# A minibinder against a Bacillaceae 4-hydroxybenzoyl-CoA thioesterase

The surface that this binder covered on 4-hydroxybenzoyl-CoA thioesterase, from Bacillaceae, consisted of an exposed β-strand edge, a neighbouring helix bearing aromatic and charged side chains, and the loops around them.

Target sequence: MNKIDYQFKVNFGDTDAAGIVFYPNYYRWMDQATHHFFTTLGFPTSTLIRDEKVGTPIIESKCNFKFPLFFDDEVTIESTMTEMKEKVFTIEHVFLKDGNKIAGGYEVRAWCDISGERPKAIAIPNEVRDAVEKMKLIAQS

Starting binder, 91 residues: MSKLEKILEKHGVDVDELAQMPDLDEQLFLILDTAAGDMEPGDKFEVELIRKDKNGNVLERYIVEISLRYDEDGDLEMEIRRRDLDPNALN

Predicted starting complex, target first:
Amino acid sequence: MNKIDYQFKVNFGDTDAAGIVFYPNYYRWMDQATHHFFTTLGFPTSTLIRDEKVGTPIIESKCNFKFPLFFDDEVTIESTMTEMKEKVFTIEHVFLKDGNKIAGGYEVRAWCDISGERPKAIAIPNEVRDAVEKMKLIAQS
Amino acid sequence: MSKLEKILEKHGVDVDELAQMPDLDEQLFLILDTAAGDMEPGDKFEVELIRKDKNGNVLERYIVEISLRYDEDGDLEMEIRRRDLDPNALN
């Protein structure tokens, strides 16, 4: 399985008064992991937005919380592109702490031209699709 | 007033300032930050996210459904789904 890792440490501001991570932060971290995924592929989100006027807005997202995270926990998110349609893609995220899954989820996102008044879904460029395929072939060999 | 609107008001979230944020995903994350502590398993909200320019013209609009529930294993699960976009219709 071809995956890209995103690592972070839970900051004090990510937690409630009891030191337990607040659920919306998992969604922010999935978003950050997705941006890291595309950066690693060679398509940084900042370049897409600035130079290509492309965004990848969330259509659907789900997260299942198995074990809590605490201040100073070190977390790895393993992200996998599980589906790539013409204009829509799905990335799955697995949250690991000390090698154990503590949460997991996915994001469904559209590839959108954001230059106009409304975002318009457009075909995912062949070079992006090819980069994902190349990554999968290398992992299998 | 919806349950979500009561929660936003309770936490001092100015709806007009929310609408001025340039990124609808960031609007969504702020709504989640504000509301999630008051959500209970079984809660399901619809929220309309609107982005406006400096003159008040609507640039973007979508409807998001946010839900919190226990899954089959008893683990807590949160789901976010845009209702104004059907991924199948985009292909």

All structures were predicted, and each outcome reflects a computed assessment of the interface, with nothing measured.

In the starting model, the binder's third strand paired with the target's edge: binder Leu76, Met78, Ile80 and Arg82 made backbone hydrogen bonds with target Phe65, Cys63, Ser61 and Ile59, respectively. The binder's third helix lay alongside, reaching from target Phe22 across Tyr27 to Ile58. A script chose the substitutions, all in the binder. Each trial was built on and compared with the reference, meaning the best design so far, initially the starting one.

## Trial 1: Leu32 to Lys, Asp33 to Glu, Leu59 to Phe

Binder Leu32 rested against target Pro24 and Tyr27, Asp33 formed a salt bridge with target Arg28, and Leu59 grazed target Glu117 and Arg118. Predicted affinity was much lower after the substitutions. No reliable pose emerged, although burying a lysine's charge against proline and tyrosine rings was a plausible cost.

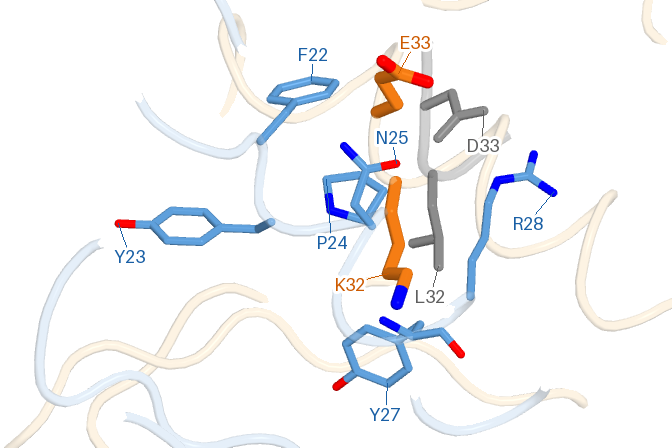
Leu32 to Lys and Asp33 to Glu overlaid on the reference pose, with old side chains gray, new ones orange, and target residues, including Pro24, Tyr27 and Arg28, blue. These views use one predicted model apiece and draw its polar contacts as dashes; the text follows the consensus of the predictions, so the two can differ.

## Trial 2: Ala36 to Phe, Met78 to Tyr

Binder Ala36 touched target Phe22 and Pro24, while Met78 lay against target Tyr27 and Phe65. Predicted binding was essentially unchanged, and the reference stayed. The binder shifted, bringing Phe36 onto target Tyr23 and Phe65 and pairing Tyr78 with target Phe65 instead of Cys63. Contacts lost by binder Asp25 and Phe29 may have offset the gains.

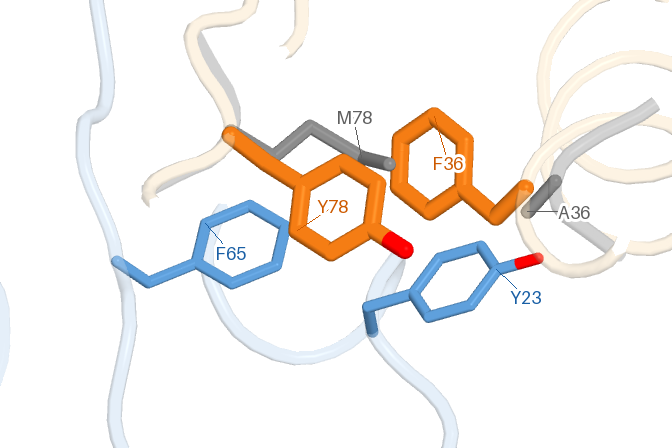
Met78 to Tyr and Ala36 to Phe in the variant's pose, with target Tyr23 and Phe65.

## Trial 3: Arg82 to Met, Leu90 to Trp

Binder Arg82 paired with target Ile59, and Leu90, in the tail, touched target Val88 and Ala121. The variant was predicted to bind about as well and was set aside. In a shifted pose, Met82 paired with target Ser61, and Trp90 spread over target Pro57, Ile59, Cys112 and Pro119. Again, lost helix contacts may have cancelled any benefit.

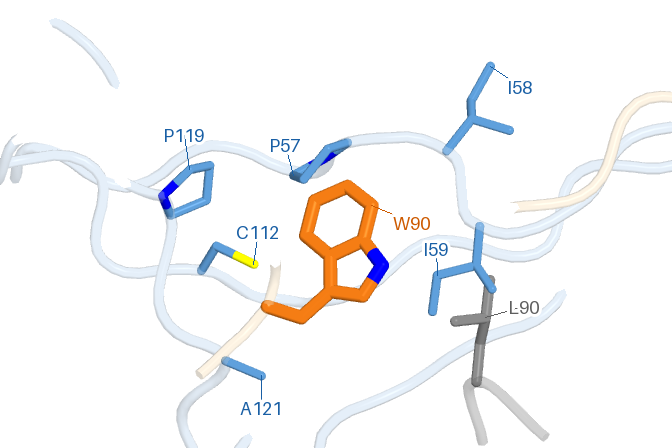
Leu90 to Trp in the variant's pose, with target Pro57, Ile59, Cys112 and Pro119.

## Trial 4: Leu76 to Pro, Met78 to Ile, Arg82 to Pro

All three original residues made backbone hydrogen bonds to the target's strand. Replacing them was predicted to destabilize the complex severely, and the binder could not be placed with confidence. Proline lacks an amide hydrogen and fits poorly in strands, so two of them probably disrupted the pairing.

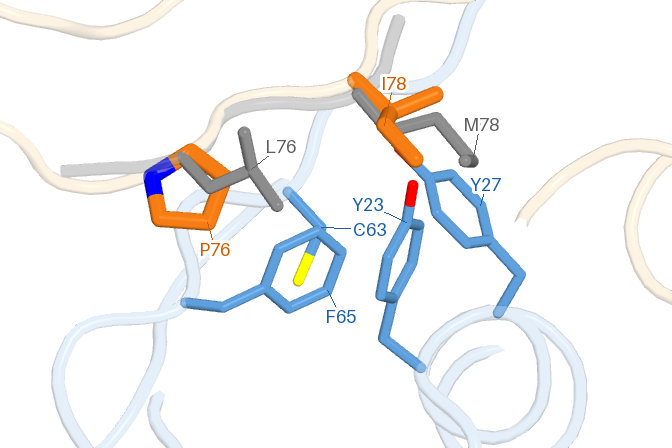
Met78 to Ile and Leu76 to Pro, with target Tyr23, Tyr27, Cys63 and Phe65.

## Trial 5: Leu30 to Phe, Leu32 to Tyr, Asn91 to Gln

Binder Leu32 sat on target Pro24 and Tyr27, whereas Leu30 only brushed target Arg28, and Asn91 target Glu86 and Lys87. Predicted affinity held level, leaving the reference in place. The binder adopted another pose, with Tyr32 against target Tyr23 and Phe65 and the other two contributing little contact. The tyrosine apparently found alternative aromatic packing.

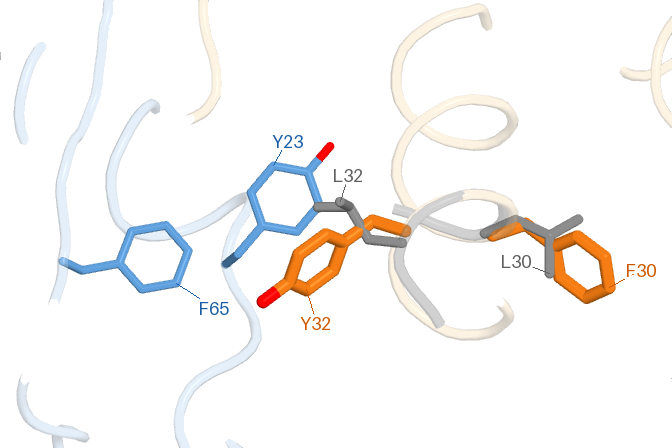
Leu32 to Tyr and Leu30 to Phe in the variant's pose, with target Tyr23 and Phe65.

## Trial 6: Phe29 to Tyr, Leu76 to Phe

Binder Phe29 nestled among target Tyr27, Arg28, Asp31 and Ile58, and Leu76 leaned on target Tyr23. Together the substitutions were predicted to impair binding. Added bulk might have crowded either site, but without a dependable pose the cause remained unclear.

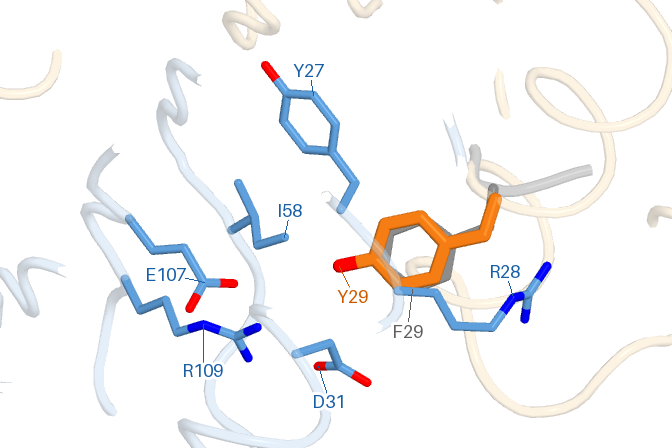
Phe29 to Tyr, with target Tyr27, Arg28, Asp31 and Ile58.

## Trial 7: Asp75 to Glu, Met78 to Asn, Ile80 to Lys

Binder Asp75 touched target Lys66, and both Met78 and Ile80 contacted target Tyr27. This variant was predicted to bind far worse, and its placement was uncertain. Polar and charged groups were probably poor replacements on the strand face that covered the target's aromatic rings.

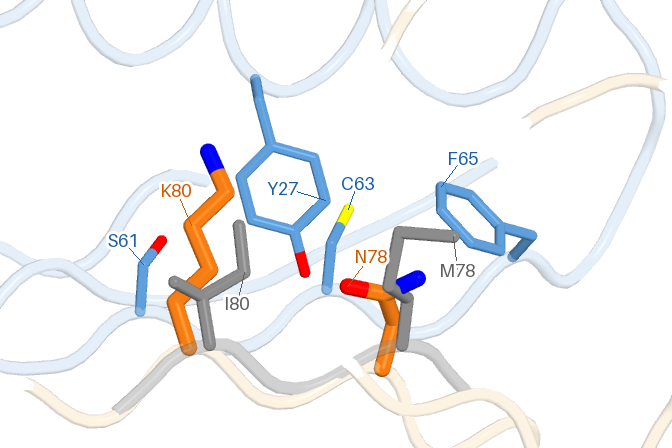
Met78 to Asn and Ile80 to Lys overlaid on the reference pose, with target Tyr27, Ser61, Cys63 and Phe65.

## Trial 8: Phe29 to Lys, Asp33 to Ala, Leu76 to Asp

Binder Phe29 and Leu76 covered target Tyr27 and Tyr23, respectively, and Asp33 paired with the charge of target Arg28. Predicted affinity was lower, with no well-defined pose. Two hydrophobic side chains had become charged and a salt-bridge partner had gone, any of which could have contributed.

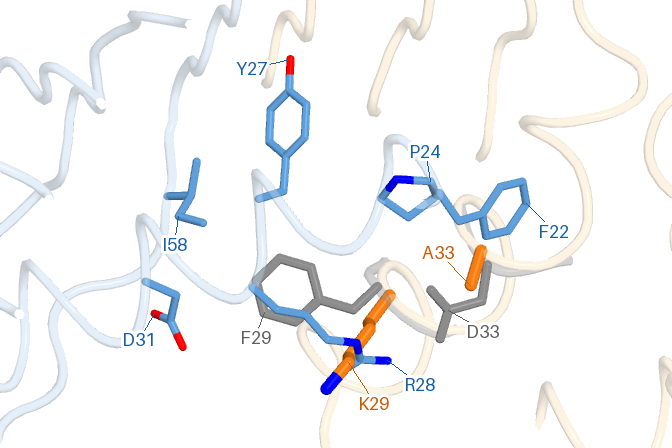
Phe29 to Lys and Asp33 to Ala overlaid on the reference pose, with target Tyr27, Arg28, Asp31 and Ile58.

## Trial 9: Asp25 to Lys, Phe29 to Tyr, Glu60 to Asp

Binder Asp25 lay against target Pro57 and Ile58, Phe29 against the patch around target Tyr27, and binder Glu60 against target Pro119. Predicted binding hardly moved, and nothing was kept. Lys25 formed a salt bridge with target Asp31, perhaps compensating as Tyr29 retained only target Arg28 and Asp60 merely grazed target Glu117. Tyrosine at position 29 was thus tolerable in this combination.

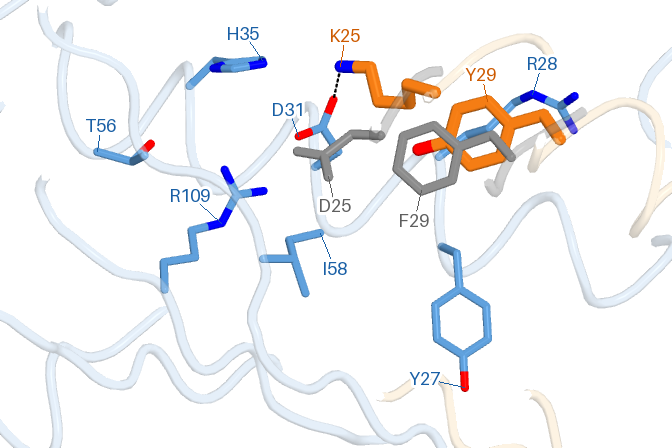
Phe29 to Tyr and Asp25 to Lys, with target Tyr27, Arg28, Asp31 and Ile58.

## Trial 10: Ala36 to Thr, Glu77 to Ala

Binder Ala36 contacted target Phe22 and Pro24, and Glu77 lay along target Lys62. The complex was predicted to be about equally stable, so the reference stood. Thr36 still touched target Pro24, and Ala77 met target Asn64, suggesting that the glutamate's charge was dispensable.

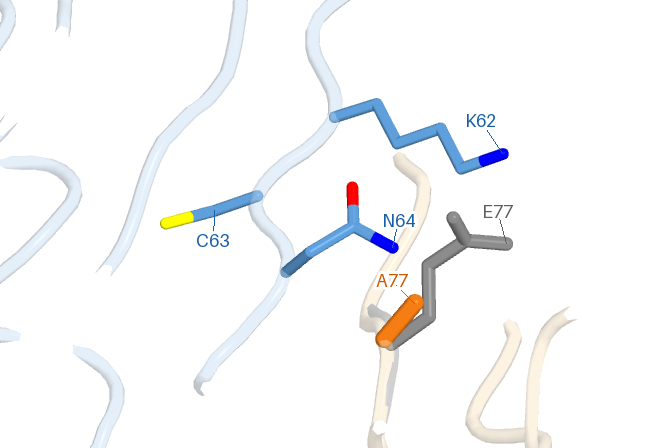
Glu77 to Ala, with target Lys62, Cys63 and Asn64.

## Trial 11: Asp25 to Trp, Met78 to Asn, Arg81 to Asn

Binder Asp25 touched target Pro57 and Ile58, Met78 touched target Tyr27 and Phe65, and Arg81 made a salt bridge with target Glu60. The set was predicted to destabilize the complex. In a different pose, Asn78 paired with target Phe65, Asn81 met target Tyr27 and Lys62, and Trp25 scarcely reached the target. Losing the methionine's packing may have helped the strand slip out of register.

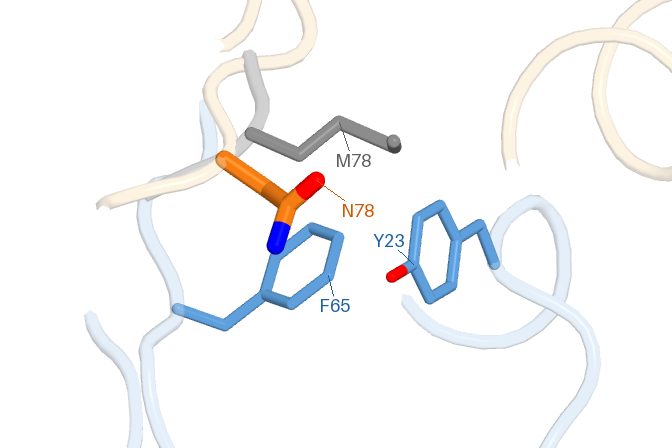
Met78 to Asn in the variant's pose, with target Tyr23 and Phe65.

## Trial 12: Thr34 to Ala, Glu72 to Asp, Leu76 to Pro

Of these binder residues, only Leu76 consistently engaged the target, touching its Tyr23 and pairing with its Phe65. The variant was predicted to bind worse. It sat differently, and Pro76 made no lasting contact. Proline's inability to donate a backbone hydrogen bond was the likeliest explanation, consistent with trial 4.

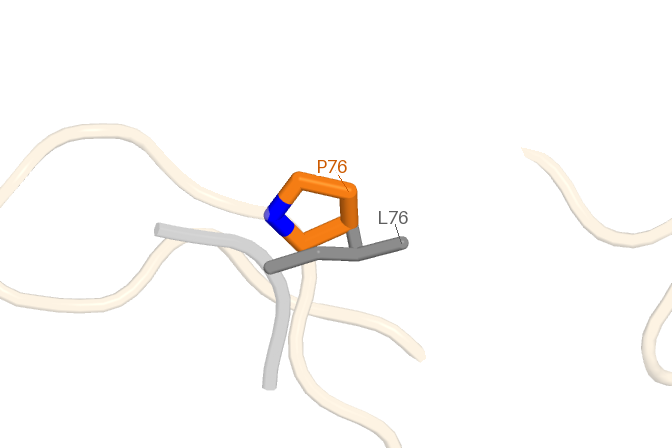
Leu76 to Pro in the variant's pose, with no target residue near enough to draw.

## Trial 13: His11 to Lys, Gly37 to Pro

Binder His11, in the first helix, had no stable target contact, and Gly37, in the third, just brushed target Phe22. The pair was predicted to improve binding, and both substitutions entered the reference. Pro37 now rested on target Phe22, and binder Leu28 reached target Ile58, although some contacts disappeared, including binder Arg81's salt bridge. Proline rings sit well against aromatic faces, which may explain the gain, but an indirect effect of Lys11, still outside the interface, could not be excluded.

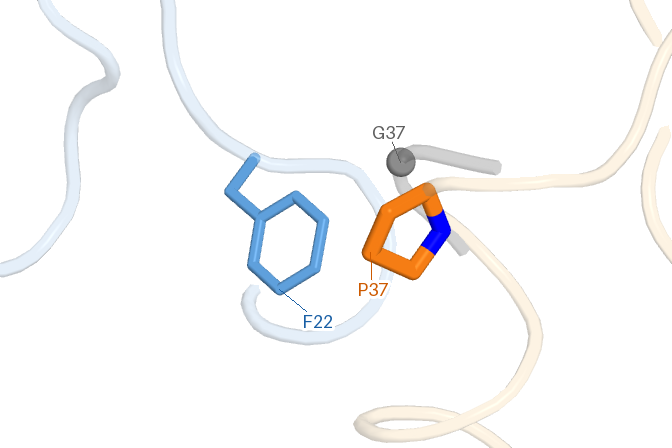
Gly37 to Pro, with target Phe22.

## Trial 14: Asp25 to Phe, Leu32 to Lys, Asn91 to Lys

In the new reference, binder Asp25 hydrogen-bonded to the backbone of target Ile58 and formed a salt bridge with target Arg109, while lying near the like charge of target Asp31. Leu32 covered target Pro24 and Tyr27, and Asn91 grazed target Lys87. Predicted affinity was far lower. Phe25 reached target Tyr27, Asp31 and Ile58, but binder Phe29 lost the latter two, Lys32 made no consistent contact, and Lys91 stayed peripheral. As in trial 1, lysine seemed ill suited to the leucine's hydrophobic site.

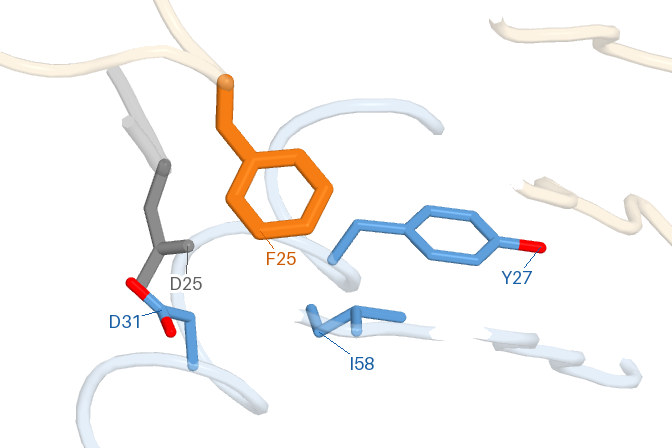
Asp25 to Phe in the variant's pose, with target Tyr27, Asp31 and Ile58.

## Trial 15: Ala36 to Glu, Asn91 to Asp

Binder Ala36 sat on target Phe22 and Pro24, while Asn91 skimmed target Lys87. The substitutions were predicted to impair binding greatly. Glu36 touched target Tyr23 instead, binder Asp25 lost its hydrogen bond to target Ile58, and Asp91 remained marginal. A carboxylate among the target's rings was the more probable liability.

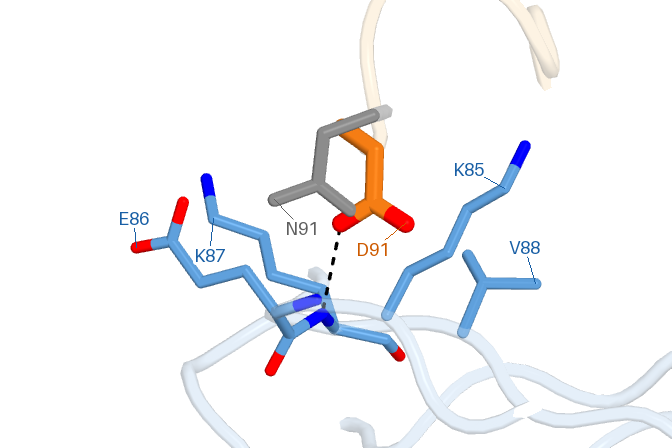
Asn91 to Asp, with target Lys85, Glu86, Lys87 and Val88.

## Trial 16: Glu60 to Gln, Met78 to Val, Asp84 to Tyr

Binder Glu60 touched target Arg118, Met78 lay among target Tyr23, Tyr27 and Phe65, and Asp84 had no regular partner. A large destabilization of the complex was predicted. The strand changed register, pairing Val78 with target Phe65 and Tyr84 with target Ile59, while Gln60 lost contact. Valine may have been too short to fill the methionine's place, or the tyrosine may have drawn the strand along.

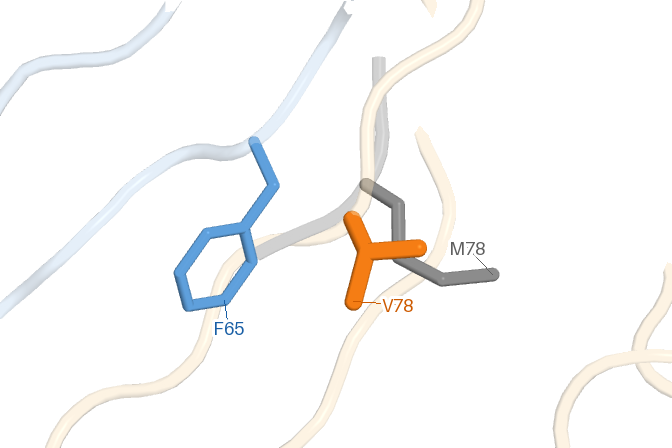
Met78 to Val in the variant's pose, with target Phe65.

## Trial 17: Asp25 to Thr, Ala36 to Phe, Ala89 to Ser

Binder Asp25 lay by target Pro57, Ile58, Arg109 and Asp31, Ala36 touched target Phe22 and Pro24, and Ala89 had no settled contact. Predicted affinity was much higher, and all three substitutions joined the reference.

Phe36 spanned target Phe22, Tyr23 and Pro24. Thr25 kept contact with target Ile58, giving up the aspartate's polar bonds but also its likely repulsion from target Asp31, and Ser89 stayed off the interface. Broader ring packing and charge relief were both plausible contributors. Phe36 had brought no net gain alongside Tyr78 in trial 2, so any benefit apparently depended on its neighbours.

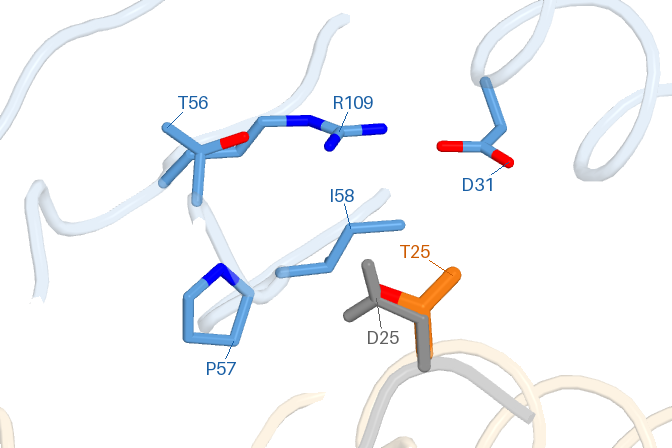
Asp25 to Thr, with target Asp31, Pro57, Ile58 and Arg109.

## Trial 18: Leu76 to Tyr, Arg81 to Asn, Asn91 to Leu

Binder Leu76 touched target Tyr23, Arg81 touched target Glu60, and Asn91 had no persistent partner. Predicted affinity was about the same, and the reference was retained. Tyr76 preserved the packing and strand pairing, Asn81 still met target Glu60, and Leu91 remained free. With the main contacts intact, there was probably little to gain or lose.

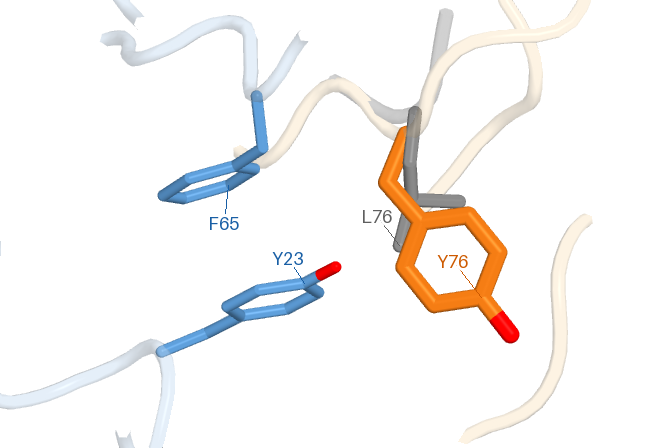
Leu76 to Tyr, with target Tyr23 and Phe65.

## Trial 19: Leu24 to Phe, Leu76 to Tyr

Binder Leu24 fitted against target Pro57 and Pro119, and Leu76 against target Tyr23. The variant was predicted to bind worse. Tyr76 again maintained the leucine's contacts, but Phe24 only grazed target Pro57 and Ile58, and binder Thr25 and Phe29 both came off that isoleucine. Since Tyr76 had been tolerated in trial 18, a poor fit of Phe24 was the likelier cause.

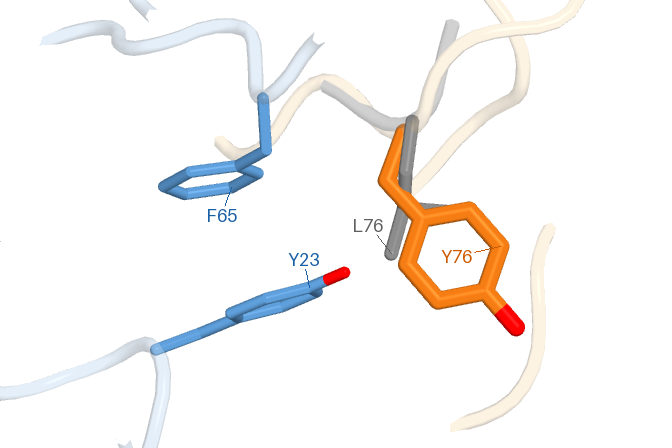
Leu76 to Tyr, beside target Tyr23 and Phe65.

## The best design and what the target favored

The best design came from trial 17 and was predicted to bind far better than the start. It carried His11 to Lys, Asp25 to Thr, Ala36 to Phe, Gly37 to Pro and Ala89 to Ser.

Final sequence: MSKLEKILEKKGVDVDELAQMPDLTEQLFLILDTAFPDMEPGDKFEVELIRKDKNGNVLERYIVEISLRYDEDGDLEMEIRRRDLDPNSLN

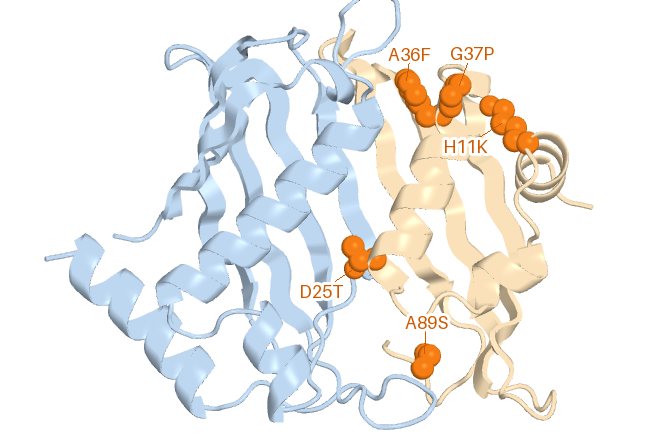
The whole final complex, with the target pale blue, the binder pale orange, and side chains that differ from the start as orange spheres.

The predictions favored a binder that paired with the target's strand edge through the backbones of positions 76, 78, 80 and 82 while covering the adjacent rings with hydrophobic side chains. Long, flexible Met78 suited target Tyr23, Pro24, Tyr27 and Phe65, and position 76 accepted leucine or, in one combination, tyrosine. The charges at binder positions 77 and 81 appeared less important.

On the binder's helix, the favored arrangement put Leu24, Leu28 and a small neutral Thr25 by target Pro57 and Ile58, with Phe29 and Leu32 over target Tyr27. Binder Asp33 faced target Arg28, and Phe36 and Pro37 covered the patch around target Phe22.

Because substitutions always came in groups, individual preferences remained inferences. With that caution, the predictions argued against proline in the binder's pairing strand, short polar or β-branched residues at 78, and aromatic bulk at 24 or 25. They also disfavored charges at 29, 32, 36, 76 and 80, where the binder met the target's rings.